The site on this target, the sulfur carrier subunit of molybdopterin synthase from Rhodopirellula sp., posed a problem of mixed chemistry. Nonpolar side chains on its strands and loops lay among charged groups and exposed backbone, so a binder had to cover the greasy surface while accommodating the polar atoms around it. The starting design was a helical minibinder of 76 residues.

Target sequence: MIIEVLLFAAARELTGREAVQVEVEVSTPRQHGTAGTDISASGEGESAGEESAACVRASCIRQALMQQCPELQPLLPSCRIAVDCEYVGPDARVRPGAEVALIPPVSGG

Starting binder: NNNSLAARRERVRRMFKRQFGVTKKEERLFDERFEKVAEKIDEYLKEYGSVEVVYEAAIPMMLRMYIDVQKELRAQ

Here is the predicted structure of the unmutated complex.
């Protein structure tokens, strides 16, 4: 899943970019077995109705930024993530169409 | 005076410029768009009373506004 993350302030300065695109792995329980078998999905068959659940947690976006944008590594632990213009915690679910922003802490003036 | 509604609105504008790191290239468009939400900022100032409380209350609106500024500049 590709997520565009908007960059501001110090994050923009460190990367020289106004946005980055990161690939975030969508890890569902159904994909942990063999590729041709849905054994883990069969345990909770009604969860199969969520087979198009391409949501990721905000913490996964932070980890993808850490791995794919090394310039951001020193700043990332201090940054807040906003989804659709609302600050979110690490467990927030983020859909592919969501508007994601990385907001660094306010630096002194 | 420094406690006027307009002065407090200007302090809110400066706080968001620092928060987002508004650049010189962005500043003119940011100021134009801030004027379009200035009435809403004034409503917050009248309702909440302090610039710091208004700043926190306005984050979603201001983040929306600034993201739109960036999108416009990328489209140009």
């Amino acid at each position: 899943m590709i997520i565009e993350v908007l960059l501001f302030a110090a994050a923009r300065e460190l990367t020289g970019r106004e946005a980055v695109q990161v690939e975030v792995e969508v890890s569902t329980p159904r994909q942990h077995g063999t590729a041709g078998t849905d054994i883990s999905a069969s345990g909770e068959g009604e969860s199969a109705g969520e087979e198009s659940a391409a949501c990721v947690r905000a913490s996964c976006i932070r980890q993808a930024l850490m791995q794919q944008c090394p310039e951001l590594q020193p700043l990332l632990p201090s940054c807040r993530i906003a989804v659709d213009c609302e600050y979110v915690g690490p467990d927030a679910r983020v859909r592919p169409g969501a508007e994601v922003a990385l907001i660094p802490p306010v630096s002194g003036g | 005076n420094n406690n006027s509604l307009a002065a407090r609105r200007e302090r809110v504008r400066r706080m968001f410029k620092r928060q987002f790191g508004v650049t010189k290239k962005e500043e003119r468009l940011f100021d134009e768009r801030f004027e379009k939400v200035a009435e809403k900022i004034d409503e917050y100032l009248k309702e909440y009373g302090s610039v710091e409380v208004v700043y926190e209350a306005a984050i979603p609106m201001m983040l929306r506004m600034y993201i739109d500024v960036q999108k416009e500049l990328r489209a140009q």

All structures and changes in binding described here came from a computational model judging predicted interfaces, and none was measured.

## Histidine at 64

The first mutant had histidine in place of binder Arg64, a third-helix residue that lay against the target's Cys85 and formed a salt bridge with its Glu99. Set against the starting design, its predicted affinity came out behind. The model could not place the binder reliably, so the new contacts were unknown. Histidine, shorter and mostly neutral, probably could not sustain the salt bridge.

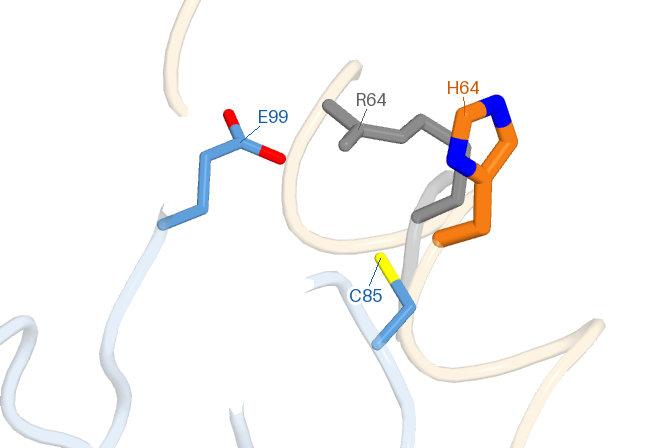
Histidine in place of Arg64, near Cys85 and Glu99, with the old side chain gray, the new one orange and target residues blue. In every panel, a dashed line is a polar contact in that particular model; the text follows the consensus of the predictions, so the two can differ.

## Lysine at 59

Lysine went in place of binder Ile59, which rested against the target's Tyr87 from the third helix. With this replacement, binding was likely to be poorer. No dependable pose emerged, but a flexible, charged side chain was plausibly a poor substitute for a compact hydrocarbon beside that ring.

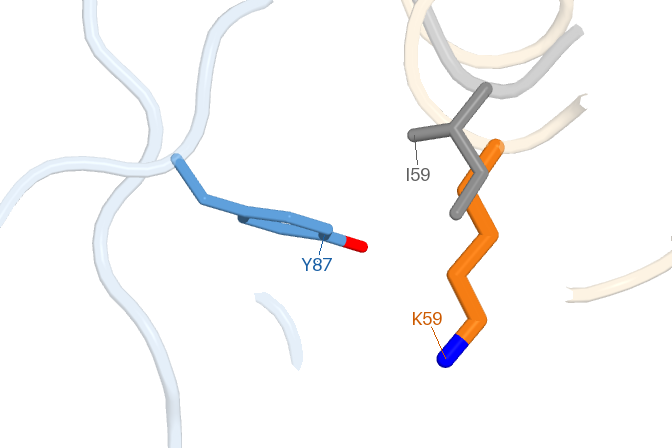
Lysine in place of Ile59, beside target Tyr87.

## Arginine at 20, serine at 66

This mutant combined arginine in place of Phe20 with serine in place of Tyr66. Phe20, in the binder's first helix, shared a backbone hydrogen bond with target Ala9, while Tyr66, in the third, touched target Phe8 and hydrogen-bonded to Arg12. Predicted affinity fell, and the binding mode became uncertain. Losing two aromatic rings may have stripped away nonpolar surface, though neither replacement could be blamed individually.

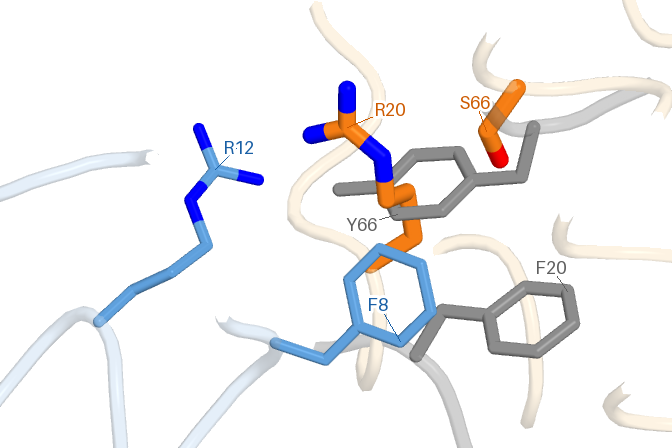
Arginine in place of Phe20 and serine in place of Tyr66, with target Phe8 and Arg12.

## Leucine at 20

Next came leucine in place of Phe20 alone, at the binder's backbone link to target Ala9. This probably left the binder holding the target about as tightly as before. The hydrogen bond survived, as a main-chain interaction could, and binder Arg74 gained a salt bridge to target Glu18. The ring seemed dispensable when another hydrophobic group stood in, but without a clear gain the starting design was retained.

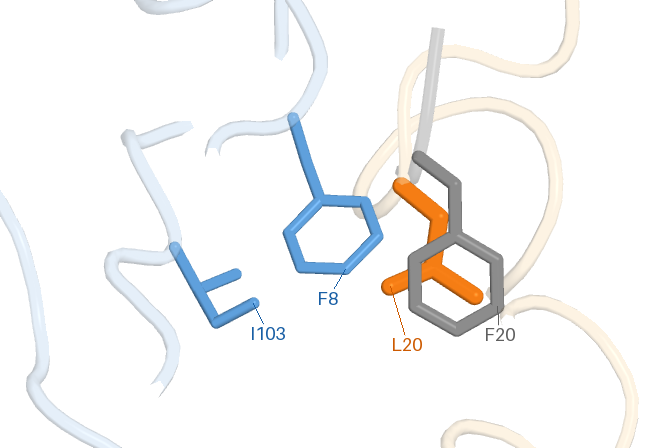
Leucine in place of Phe20, near target Phe8 and Ile103.

## Tryptophan at 64

Tryptophan in place of binder Arg64 altered the partner of target Cys85 and Glu99. In the prediction, this variant's affinity came out behind that of the starting design, with no trustworthy pose. Both replacements here had traded a long, flexible cation for a ring, suggesting that arginine's charge or pliability mattered.

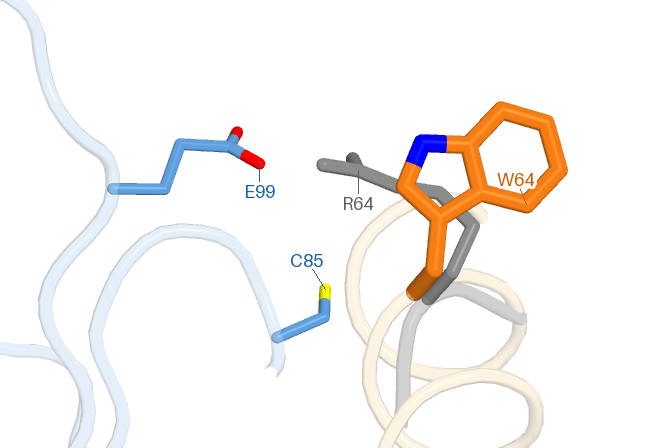
Tryptophan in place of Arg64, with target Cys85 and Glu99.

## Glutamate at 63

Glutamate was put in place of Leu63, on the binder's third helix, where the leucine nestled among target Phe8, Cys85 and Ile103. Binding was expected to be far poorer, and the model found no convincing arrangement of the complex. Burying a carboxylate among those side chains would mean stripping off its water with little compensation, a likely reason for so large a loss.

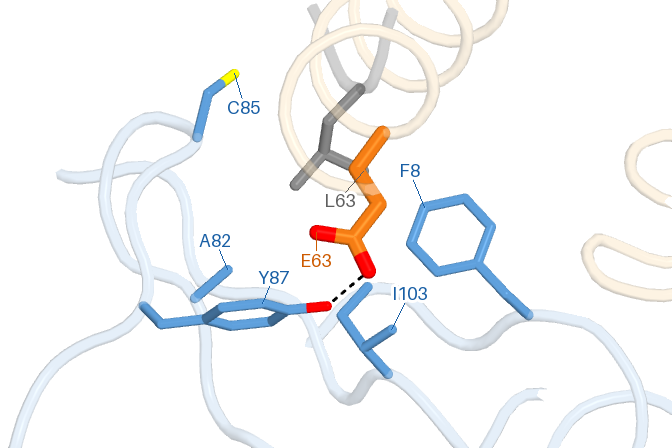
Glutamate in place of Leu63, among target Phe8, Ala82, Cys85, Tyr87 and Ile103.

## Aspartate at 21

Aspartate in place of Gly21 changed the loop after the binder's first helix, where the glycine only grazed target Ala9 and Arg12. Computed affinity fell, and the pose was unresolved. Although the nearby arginine might have welcomed an acid, the turn may have needed glycine's backbone freedom or lacked room for a side chain.

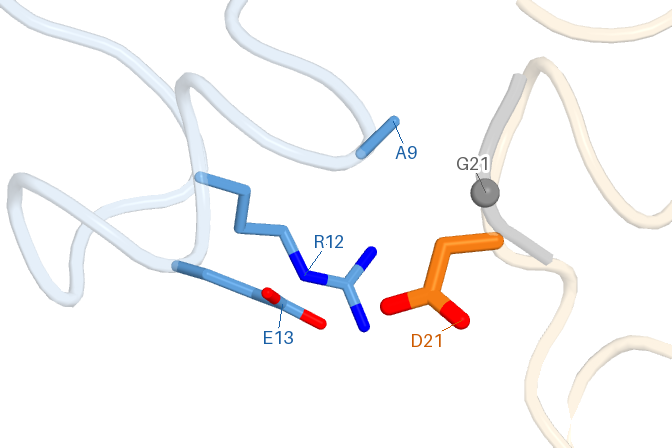
Aspartate in place of Gly21, near target Ala9, Arg12 and Glu13.

## Tyrosine at 67

Here tyrosine stood in place of binder Ile67, a third-helix residue in contact with target Leu6, Phe8 and Glu99. The replacement probably left the binder attached less tightly. Without a reliable structure the cause could only be inferred, but a long phenolic side chain may not have fitted the space isoleucine filled.

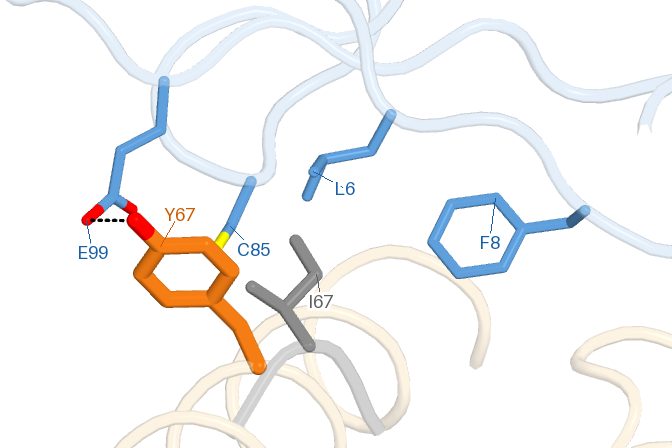
Tyrosine in place of Ile67, with target Leu6, Phe8, Cys85 and Glu99.

## Glutamine at 66, asparagine at 67

This mutant had glutamine in place of Tyr66 and asparagine in place of Ile67. Both original binder residues touched target Phe8, with the tyrosine also reaching Arg12 and the isoleucine Leu6 and Glu99. Its predicted affinity came out behind, and its placement was uncertain. Two amides presumably made a poor cover for Phe8, although their effects could not be separated.

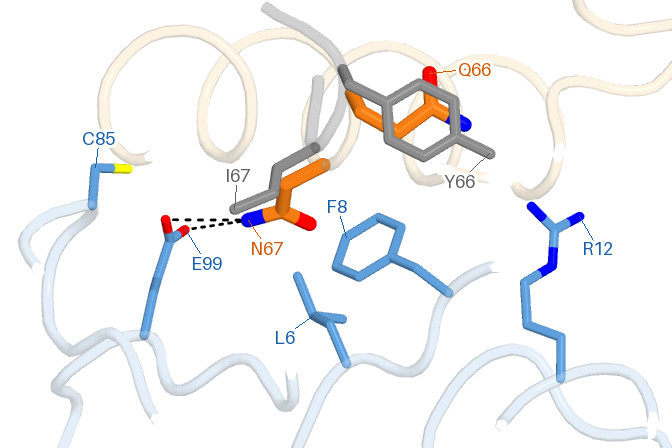
Glutamine in place of Tyr66 and asparagine in place of Ile67, with target Leu6, Phe8, Arg12, Cys85 and Glu99.

## Isoleucine at 66

Isoleucine went in place of binder Tyr66, the residue that lay on target Phe8 and hydrogen-bonded to Arg12. With this change, binding was predicted to be far better. Ile66 kept the Phe8 contact and gave up the hydrogen bond. Elsewhere, binder Phe20 reached target Ile103, Leu63 reached Ala82, and Gln70 hydrogen-bonded to the backbone of Glu18.

A smaller side chain that remained hydrophobic, unlike the earlier serine and glutamine, apparently let the helices settle more snugly. This became the best design so far.

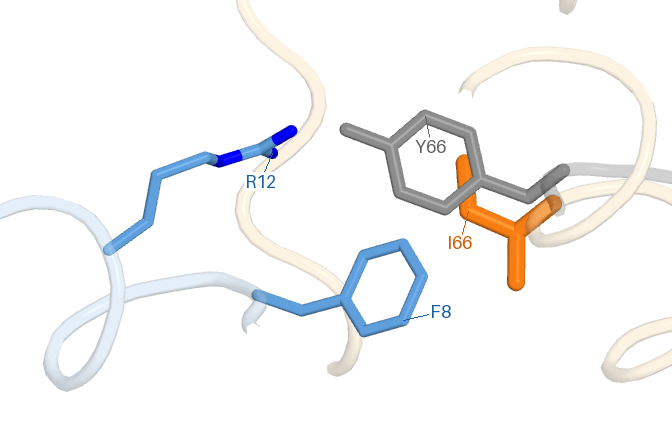
Isoleucine in place of Tyr66, with target Phe8 and Arg12.

## Isoleucine at 69

On the Ile66 background, isoleucine was put in place of Val69, a third-helix binder residue with no lasting target contact. Predicted affinity rose, and the replacement was kept. Ile69 also stayed clear of the target, so contacts did not explain the gain. Isoleucine's better fit to a helix, or improved internal packing, might have contributed.

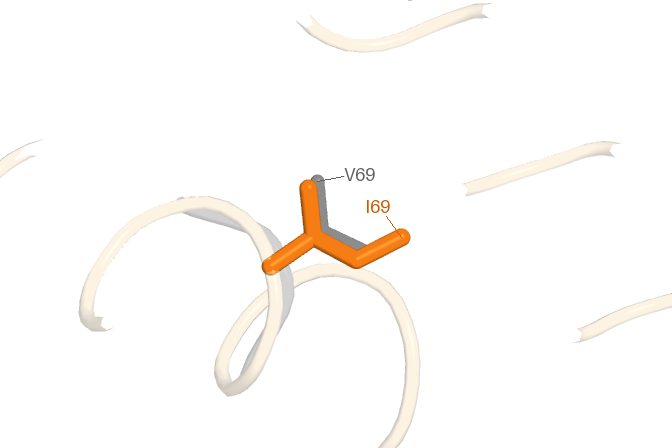
Isoleucine in place of Val69, with no target residue close enough to draw.

## Leucine at 48, alanine at 54

Leucine in place of Tyr48, in the binder's second helix, came together with alanine in place of Val54, in its third. Neither original residue touched the target consistently. The pair probably made binding tighter, and both joined Ile66 and Ile69 in the best design so far. The new residues made no persistent target contact either. Both favor helices and might have steadied the fold, but neither could be credited alone.

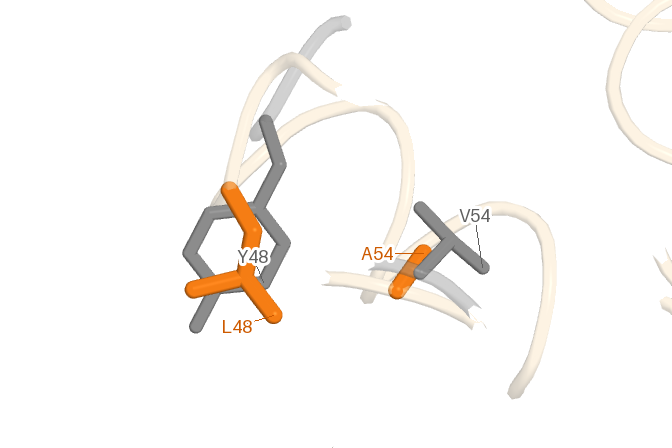
Leucine in place of Tyr48 and alanine in place of Val54, with no target residue close enough to draw.

## Arginine at 15

Arginine went in place of Met15, in the binder's first helix and likewise without regular target contact. Against the best design so far, its computed affinity came out far behind. Arg15 did not engage the target, but binder Gln19, a turn away, lost its contact with target Ile103 and its hydrogen bond to the Pro104 backbone, bonding to Tyr87 instead. Binder Gln70 also left target Leu6. Methionine may have helped to position the first helix and Gln19.

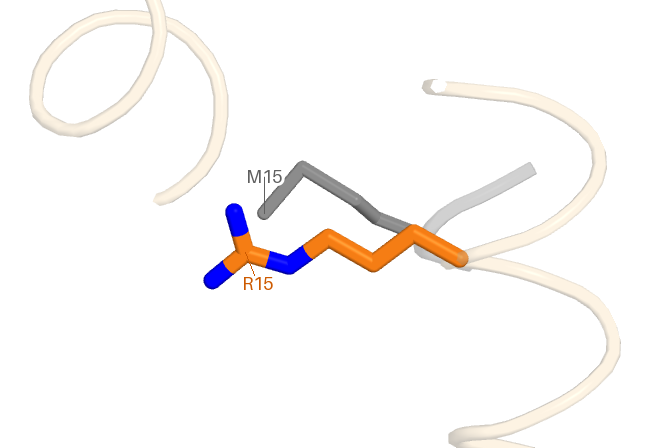
Arginine in place of Met15, with no target residue close enough to draw.

## Lysine at 53, phenylalanine at 59

This mutant carried lysine in place of Val53 and phenylalanine in place of Ile59, both in the binder's third helix. The valine had no stable target contact, while the isoleucine touched Tyr87. Binding was likely to be poorer. Lys53 stayed off the target and Phe59 still met Tyr87, but binder Leu63 lost target Ala82, and both Gln70's hydrogen bond and Arg74's contact with target Glu18 disappeared. The helix may have shifted, though this pair alone could not show why.

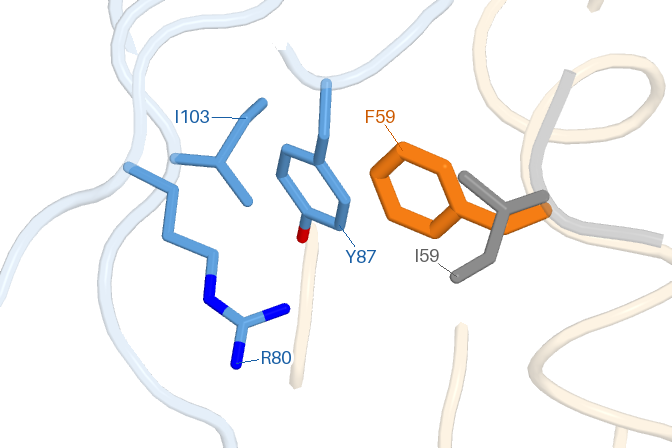
Phenylalanine in place of Ile59, near target Arg80, Tyr87 and Ile103.

## Phenylalanine at 59

Phenylalanine in place of binder Ile59, the neighbor of target Tyr87, was then tried alone. Modelled affinity fell relative to the best design so far. The Tyr87 contact remained, but binder Leu63 exchanged target Ala82 for Phe8, and Gln70 lost Leu6 and a hydrogen bond to Glu18. The ring was therefore unfavorable by itself, perhaps because its bulk displaced the helix. Together with the lysine result, this suggested a preference for a compact nonpolar residue.

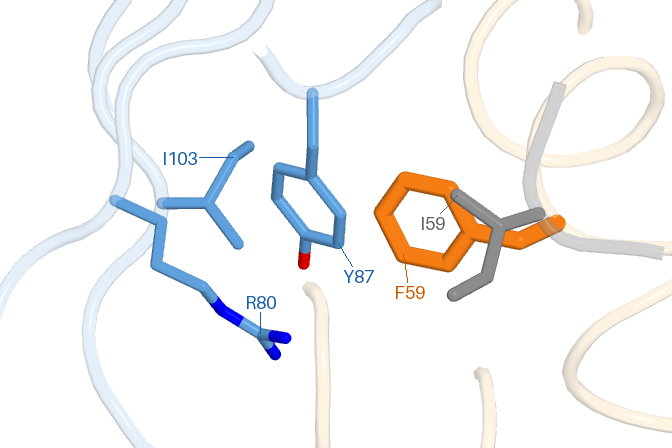
Phenylalanine in place of Ile59, with target Arg80, Tyr87 and Ile103.

## Arginine at 40, phenylalanine at 59

Arginine in place of Lys40, a second-helix binder residue with no sustained target contact, accompanied phenylalanine in place of Ile59, beside target Tyr87. Together they probably left the binder holding less tightly. Arg40 remained off the interface and Phe59 kept Tyr87, while binder Arg18 lost target Val106, Gln70 lost Leu6, and Leu63 again lost Ala82. That last loss occurred in every Phe59 mutant, pointing to the ring as the common cause.

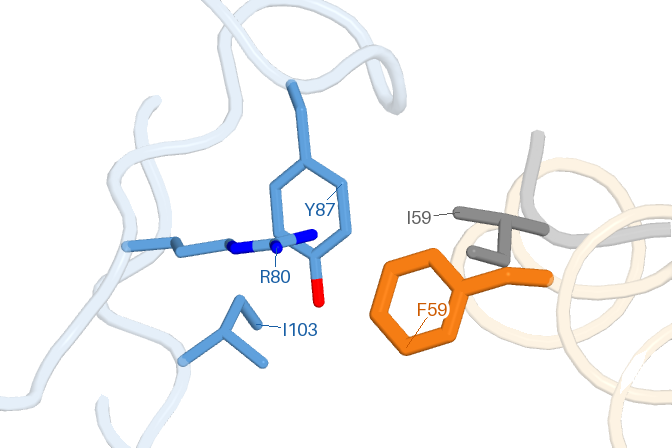
Phenylalanine in place of Ile59, alongside target Arg80, Tyr87 and Ile103.

## What the target favored

The best design overall carried Leu48, Ala54, Ile66 and Ile69. It was predicted to bind far better than the starting design, through a confidently modelled interface.

Final binder: NNNSLAARRERVRRMFKRQFGVTKKEERLFDERFEKVAEKIDEYLKELGSVEVAYEAAIPMMLRMIIDIQKELRAQ

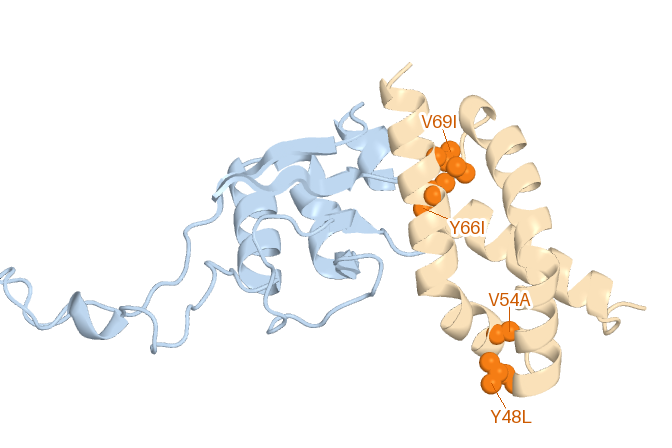
The final complex, with the target pale blue, the binder pale orange and side chains differing from the start as orange spheres.

The predictions favored aliphatic side chains of moderate size along the binder's third helix: Ile59 against target Tyr87, Leu63 against Ala82, Cys85 and Ile103, Ile66 against Phe8, and Ile67 against Leu6, Phe8 and Glu99. Phenylalanine or leucine served at binder position 20, followed by glycine at 21.

Around this core, binder Gln19, Phe20 and Gln70 hydrogen-bonded to the target backbone, while Glu26, Lys71 and Arg74 paired with target Arg12, Glu99 and Glu4, respectively. Of these, only position 20 was varied. Arginine was preferred to either ring at 64, although in the final model it retained only its Cys85 contact.

The predictions argued against charge at binder positions 59 and 63, aromatic bulk at 59, 66 and 67, and paired polar residues at 66 and 67. Away from the interface, they favored the helix-friendly replacements that were kept, and methionine over arginine at 15.